# Side-chain swaps in a minibinder for a clostridial topology modulation protein

The target is a topology modulation protein from Clostridia, or possibly one domain of it.

Target sequence: MDRIMIFGFSGGGKSTLARKMGEILDIEPTHFDRLHWLPGWVESTRDYKREMIKPILERDRWIIEGNYHHIYWNERLEKADTIIFIDVNRFTCIYQAWKRSLMYKGKTRPDMGEGCTEKFDLEFAKWVFFKGRKKRREYLKAIKQQKNSGKNTCILKSIKDINKFLEGLSE

Starting binder sequence: MSREERREKRREERRKEKEEYAKAYPQIMKGMEKLLQEMKQEKKEAEESDSEDKEEQVEFYEQAIKDYYKALKEWKEEYEEVQAE

Structure prediction before any mutation:
């Protein structure tokens, strides 16, 4: 595994998988969200993301995680030797996204009080459950096409699947 | 980093994840129950409407509720497996 593309739903564990694979394989992962959000929570342009990604795609070894369909999506699919789709349960995605949000708050504002636990973000849950899943058929089609063309492909559907994948990679 | 050090780090991370997950599990259940009740209410309102797209709206929410229960069942099984490890 030298060129690894990871995509999937928000909260599904893409960033964590990329980081752990990078440690095992000795490849520095590229996280699209870090390219998207500049200091001060300023959104980067498409041109900026393309400029940052293009030289990485030219390397012999890379891990790129993130969806970002308008930033060299087809080229990422073509150049990857390994394509991983994280298709984790919607409830699990909600948990992991919420956990990530709490980790940021815990560093600057440890508001683990009653208000934080009772303020479940229903609008985010609705988005994850409905709109965030609308591209699932497109993603399944894309990875199936790559499998049919002879690419090494993997669909990870649970935390158990992710852990088994990482264990197999460490051996 | 040695192979043994990576294995120990992963074991510690998994243990911490199990604890955090167990704390969050009831909170997620409570929030998702609110989503379920909202979907049921929207279905009821669609059933009582005179809208031209009434049948389409009802079918959308019927499917959403079925998807909810399927995802919930699978999640409970997955959660139990994580905790048993």

All structures and binding outcomes described here are computed predictions, and none comes from a laboratory measurement.

## The binder's C-terminal end and central face

Problem: The starting binder is the first template. What does W75F+V82L do in its second helix?

Solution: This variant is expected to reduce affinity, so the template stays. Binder position 75 still rests against target F91 and T92, and position 82 against target I159. These retained contacts do not explain the loss, and neither swap can be blamed alone.

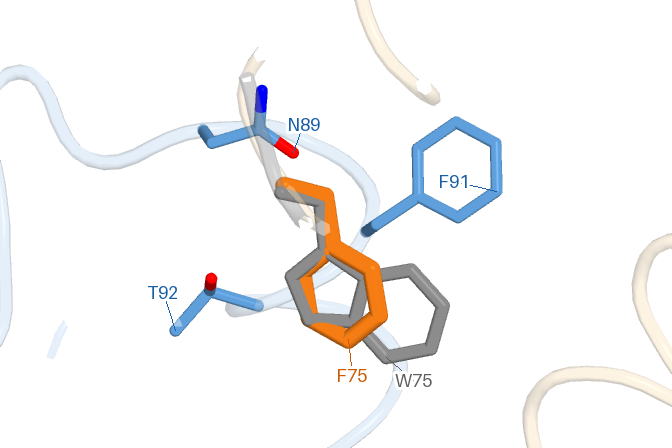
W75F beside target N89, F91 and T92, with the old side chain gray, the new one orange and target residues blue. Dashes in these pictures mark polar contacts in a single prediction; the text follows the consensus of the predictions, so the two can differ.

Problem: What follows from E81D, which shortens an acidic side chain on the same helix?

Solution: The swap is predicted to be neutral and is not kept. Binder E81 forms a salt bridge with target K160, whereas aspartate finds no lasting partner. That bridge apparently contributes little.

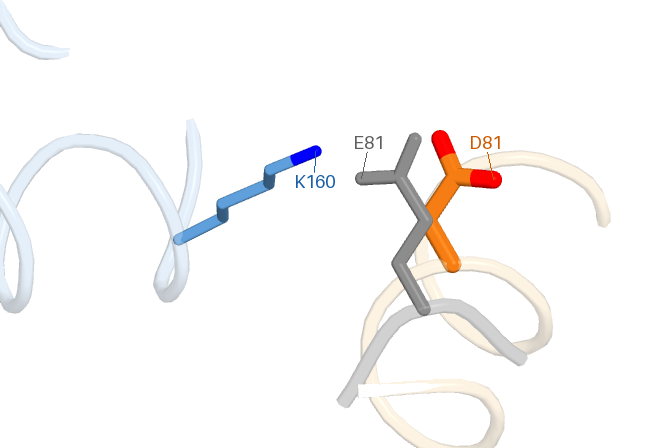
E81D shown with target K160.

Problem: How does the binder fare with I28K+E85D?

Solution: By the model it is far less likely to bind, and both swaps are dropped. Binder I28, in the first helix, nestles against target Y95 and W98, while the terminal E85 only grazes target K160 and N163. The variant cannot be placed reliably on the target. A charge among aromatic rings is the likelier cause, though the swaps are not tested separately.

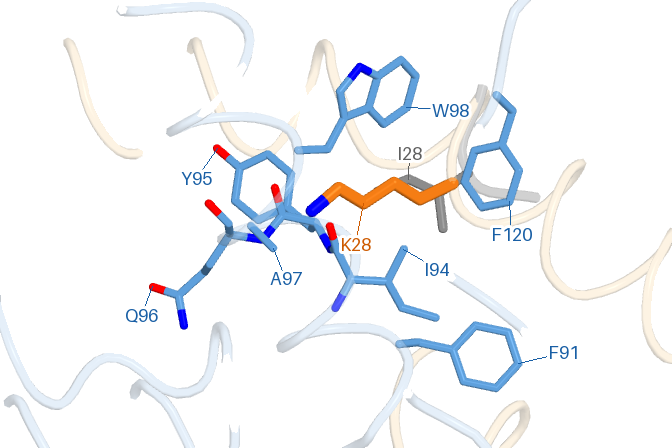
I28K laid onto the template's pose, near target I94, Y95 and W98.

Problem: What does D67W bring to the second helix?

Solution: It is predicted to be strongly deleterious and is discarded. Binder D67 lies at the margin of target R90 and F129, and with tryptophan there, no dependable bound arrangement emerges. The bulky ring may lack room.

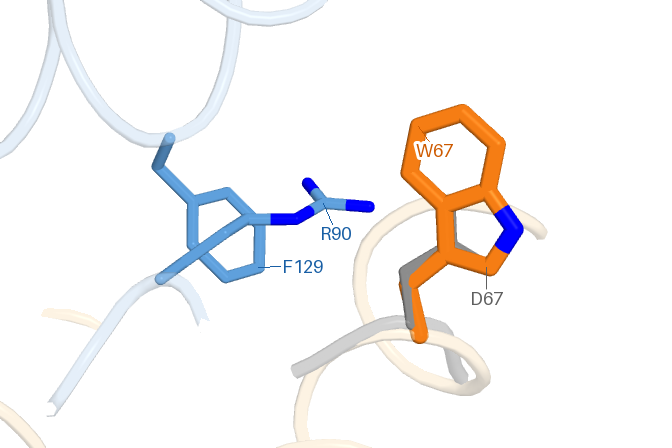
D67W overlaid on the template's pose, beside target R90 and F129.

Problem: What is the effect of Y21A in the first helix?

Solution: Expected affinity falls sharply, so tyrosine stays. Binder Y21 lies against target Y95 and shares a backbone hydrogen bond with it, while the alanine variant has no convincing placement. A methyl group probably cannot replace the ring's broad contact surface.

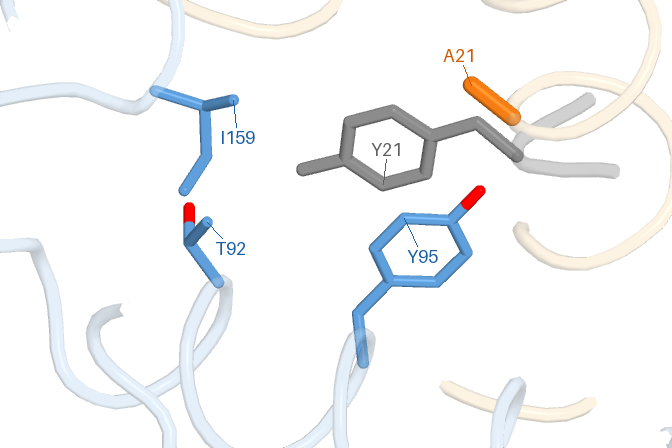
Y21A with target T92, Y95 and I159.

## Around target W98 and F91

Problem: What happens when E20L replaces a charge in the first helix with a nonpolar side chain?

Solution: The swap is expected to enhance affinity, and this variant becomes the template. Binder E20 forms a salt bridge with target K99, whereas leucine lies against both W98 and K99. Covering the tryptophan ring and the lysine's hydrocarbon stem may be worth more than the ion pair. Elsewhere, binder E85 gains a salt bridge to target K160, and binder E78 loses touch with target S158.

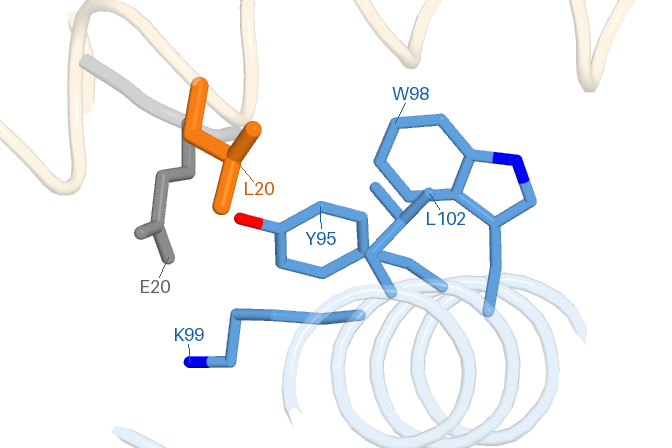
E20L among target Y95, W98, K99 and L102.

Problem: Does it matter if W75Y exchanges one aromatic ring for another?

Solution: The variant is less likely to bind, by the model, and is set aside. Tyrosine meets target F91 and T92 as tryptophan does. The smaller, more polar ring may cover them less well, but the contacts alone do not show why.

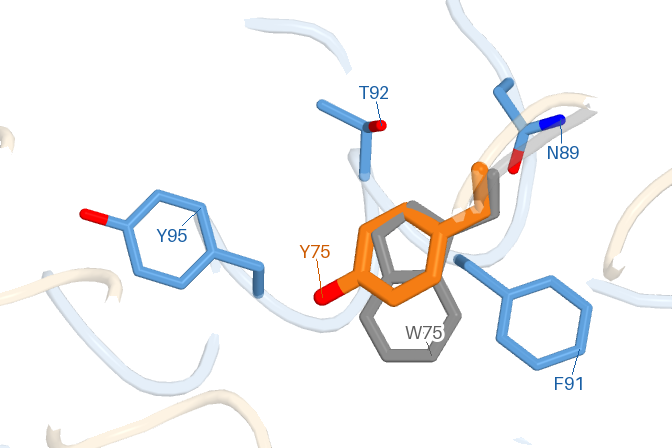
W75Y next to target F91, T92 and Y95.

Problem: What about L72V, one turn back along the second helix?

Solution: It is predicted to be deleterious, so leucine remains. Both side chains touch target F91, though the shorter valine may fit less snugly and generally suits helices less well. New contacts from binder K23 to target W98 and binder I28 to target I94 do not compensate.

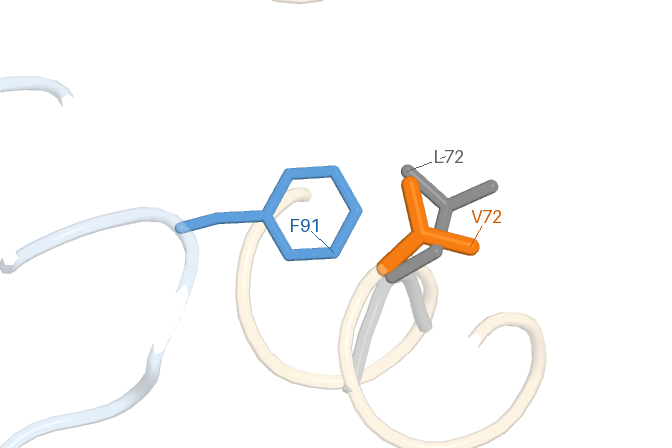
L72V beside target F91.

Problem: How does the second helix respond to Y68D?

Solution: A large reduction in affinity is expected, and the template is unchanged. Binder Y68 lies against target F91 and F129, but the variant yields no trustworthy complex. Aspartate probably removes nonpolar contact while leaving a charge facing two phenylalanines.

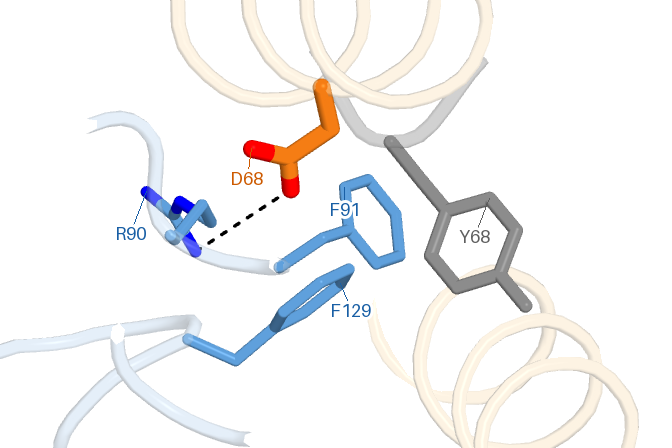
Y68D with target R90, F91 and F129.

Problem: What comes of W75F+E78N?

Solution: The pair is predicted to be strongly deleterious and is not adopted. Binder position 75 moves from target F91 and T92 to Y95, and position 78 loses its hydrogen bond to target T92. Binder L20 also parts from target W98. The disturbance reaches both helices, but cannot be assigned to one swap.

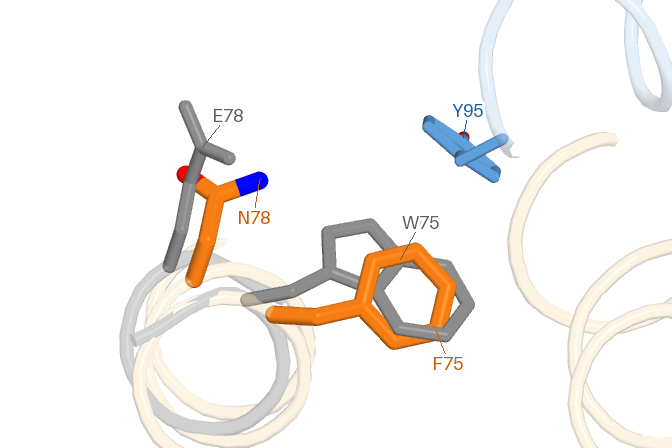
W75F+E78N near target Y95, with the old binder laid onto the new pose.

Problem: What does M32E do in the middle of the first helix?

Solution: It is expected to reduce affinity, so methionine is retained. Glutamate touches the same target residues, F91, I94 and F129. None can pair with its charge, so shedding water there is probably costly. Binder E85 also loses its bridge to target K160.

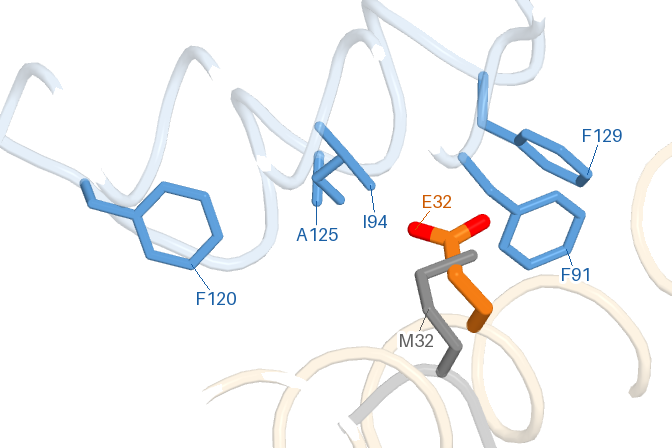
M32E among target F91, I94, F120 and F129.

## Along the first helix and its neighbors

Problem: How does E17L+L35I change the picture?

Solution: Binding becomes far less likely, by the model, and neither swap is kept. Binder position 17 trades a salt bridge with target K99 for contact with target I159. At position 35, isoleucine keeps target L122 and K126 but loses F129, and binder L20 leaves target W98. Either swap could be responsible.

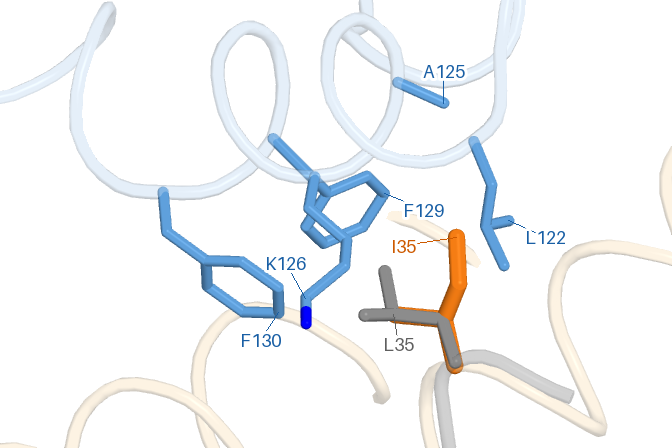
L35I with target L122, K126 and F129.

Problem: What if L20E+W75F restores the original glutamate alongside a smaller ring?

Solution: The combination is predicted to be about neutral, and the template keeps L20 and W75. The binder sits differently, with position 20 moving from target W98 and K99 to M103, and position 75 from target F91 and T92 to Y95. Any advantage of leucine and tryptophan may therefore depend on the template's pose.

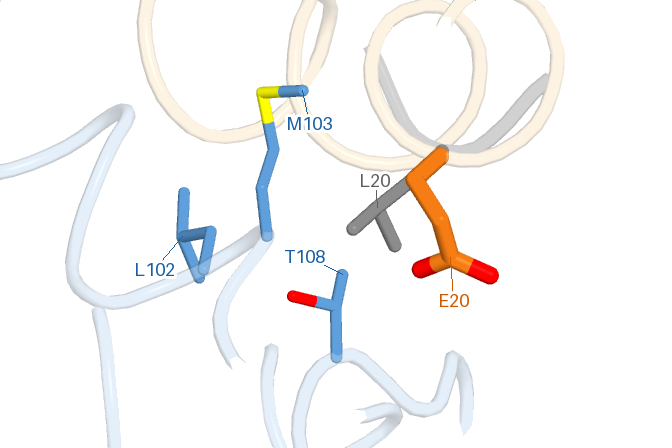
L20E near target L102, M103 and T108, with the old binder laid onto the new pose.

Problem: What results from adding bulk with G31L+M39F?

Solution: The pair is predicted to be beneficial, and the variant becomes the template. Binder G31 has no stable partner, whereas leucine reaches target F120, D121 and A125. Binder M39 touches target F130, and phenylalanine adds F129. Binder E17 and Y21 also gain contact with target I159, and binder K23 with target W98. Broader nonpolar coverage plausibly helps, as may replacing a flexible glycine in a helix, but the credit cannot be divided.

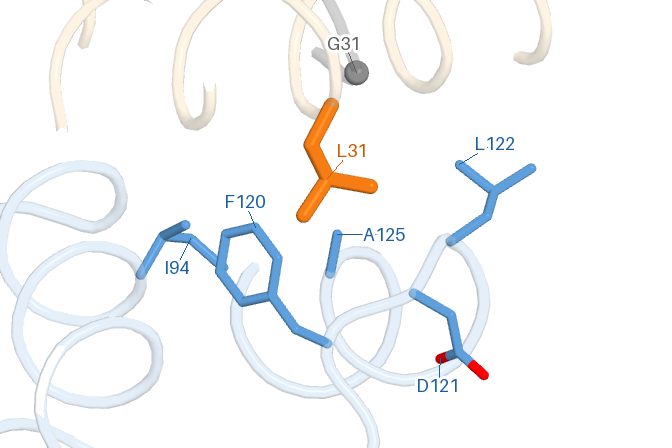
G31L beside target F120, D121 and A125.

Problem: How does L35Y+D67M, with one swap on each helix, compare?

Solution: It is expected to reduce affinity greatly and is dropped. Tyrosine at binder position 35 keeps target L122 and K126 but exchanges A125 and F129 for F130. Position 67 leaves target F129 and merely brushes R90. Binder R10 and R14 lose their salt bridges to target E167, suggesting that the change in fit is felt far away.

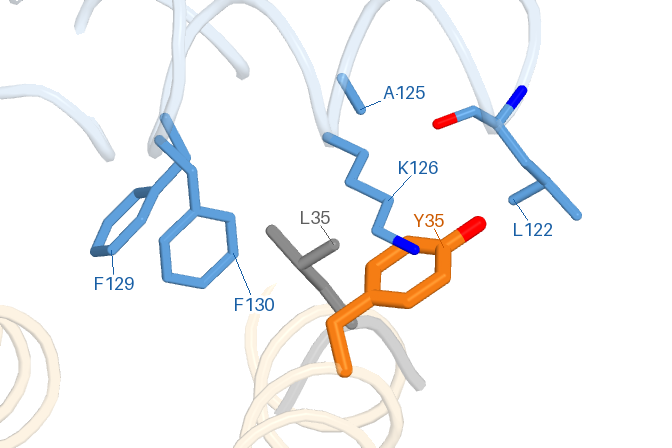
L35Y among target L122, A125, K126, F129 and F130.

Problem: What does E17M+A71H do?

Solution: The model makes this variant much less likely to bind, so the template stands. Binder E17 hydrogen-bonds to target Y95, touches I159 and pairs with K99, whereas methionine only skims target L102 and M103. Binder A71 sits against target F91 and shares a backbone hydrogen bond with N89, whereas histidine hardly reaches target T92. The binder shifts, losing its bridges to target E167. Lost polar bonds, crowding at position 71, or both may be the cause.

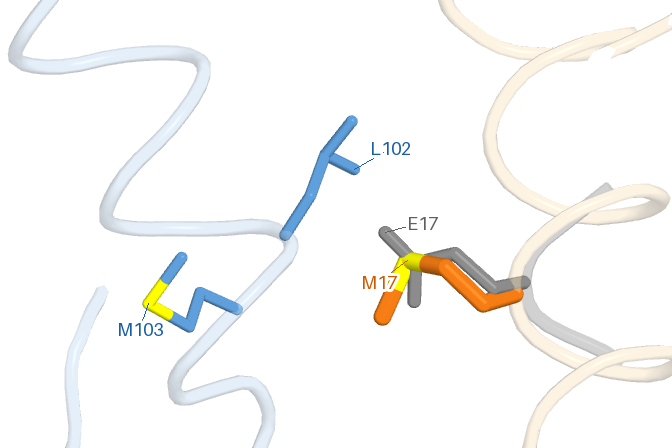
E17M near target L102 and M103, with the old binder laid onto the new pose.

## The whole interface

The best design carries E20L+G31L+M39F and, by the model, is far more likely to bind than the starting binder.

Final sequence: MSREERREKRREERRKEKELYAKAYPQIMKLMEKLLQEFKQEKKEAEESDSEDKEEQVEFYEQAIKDYYKALKEWKEEYEEVQAE

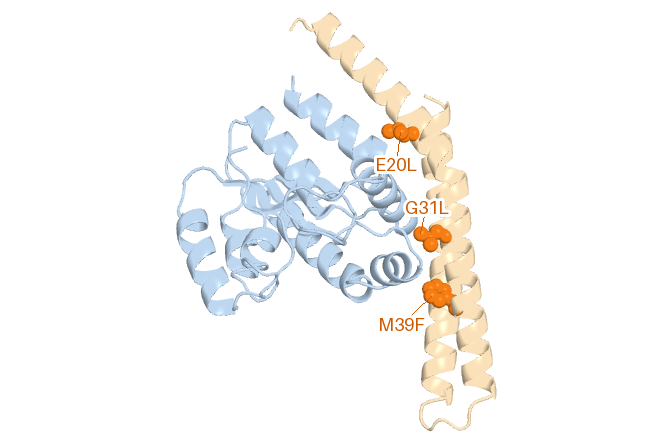
The final complex, with the target pale blue, the binder pale orange and side chains that differ from the start as orange spheres.

The predictions favor a broad nonpolar face over the target's aromatic residues. On the binder's first helix, L20 covers target W98, while aromatic Y21 and aliphatic I28 meet target Y95. Binder L31, M32, L35 and F39 extend this face across target F91, I94, F120, L122, F129 and F130. On the second helix, Y68, small A71, L72 and large W75 surround target F91.

Polar binder residues border this face, with R10 and R14 pairing with target E167, E17 with target K99, E38 with target K126 and E78 with target T92. Not every salt bridge appears necessary, since those made by the starting binder's E20 and E81 are lost at no predicted cost.

The predictions argue against a charge at binder positions 32 and 68, and probably 28, against shrinking Y21 or L72, and against tryptophan at 67. They also favor keeping W75 in this pose and, less certainly because they change only in paired swaps, E17, L35, A71 and E78.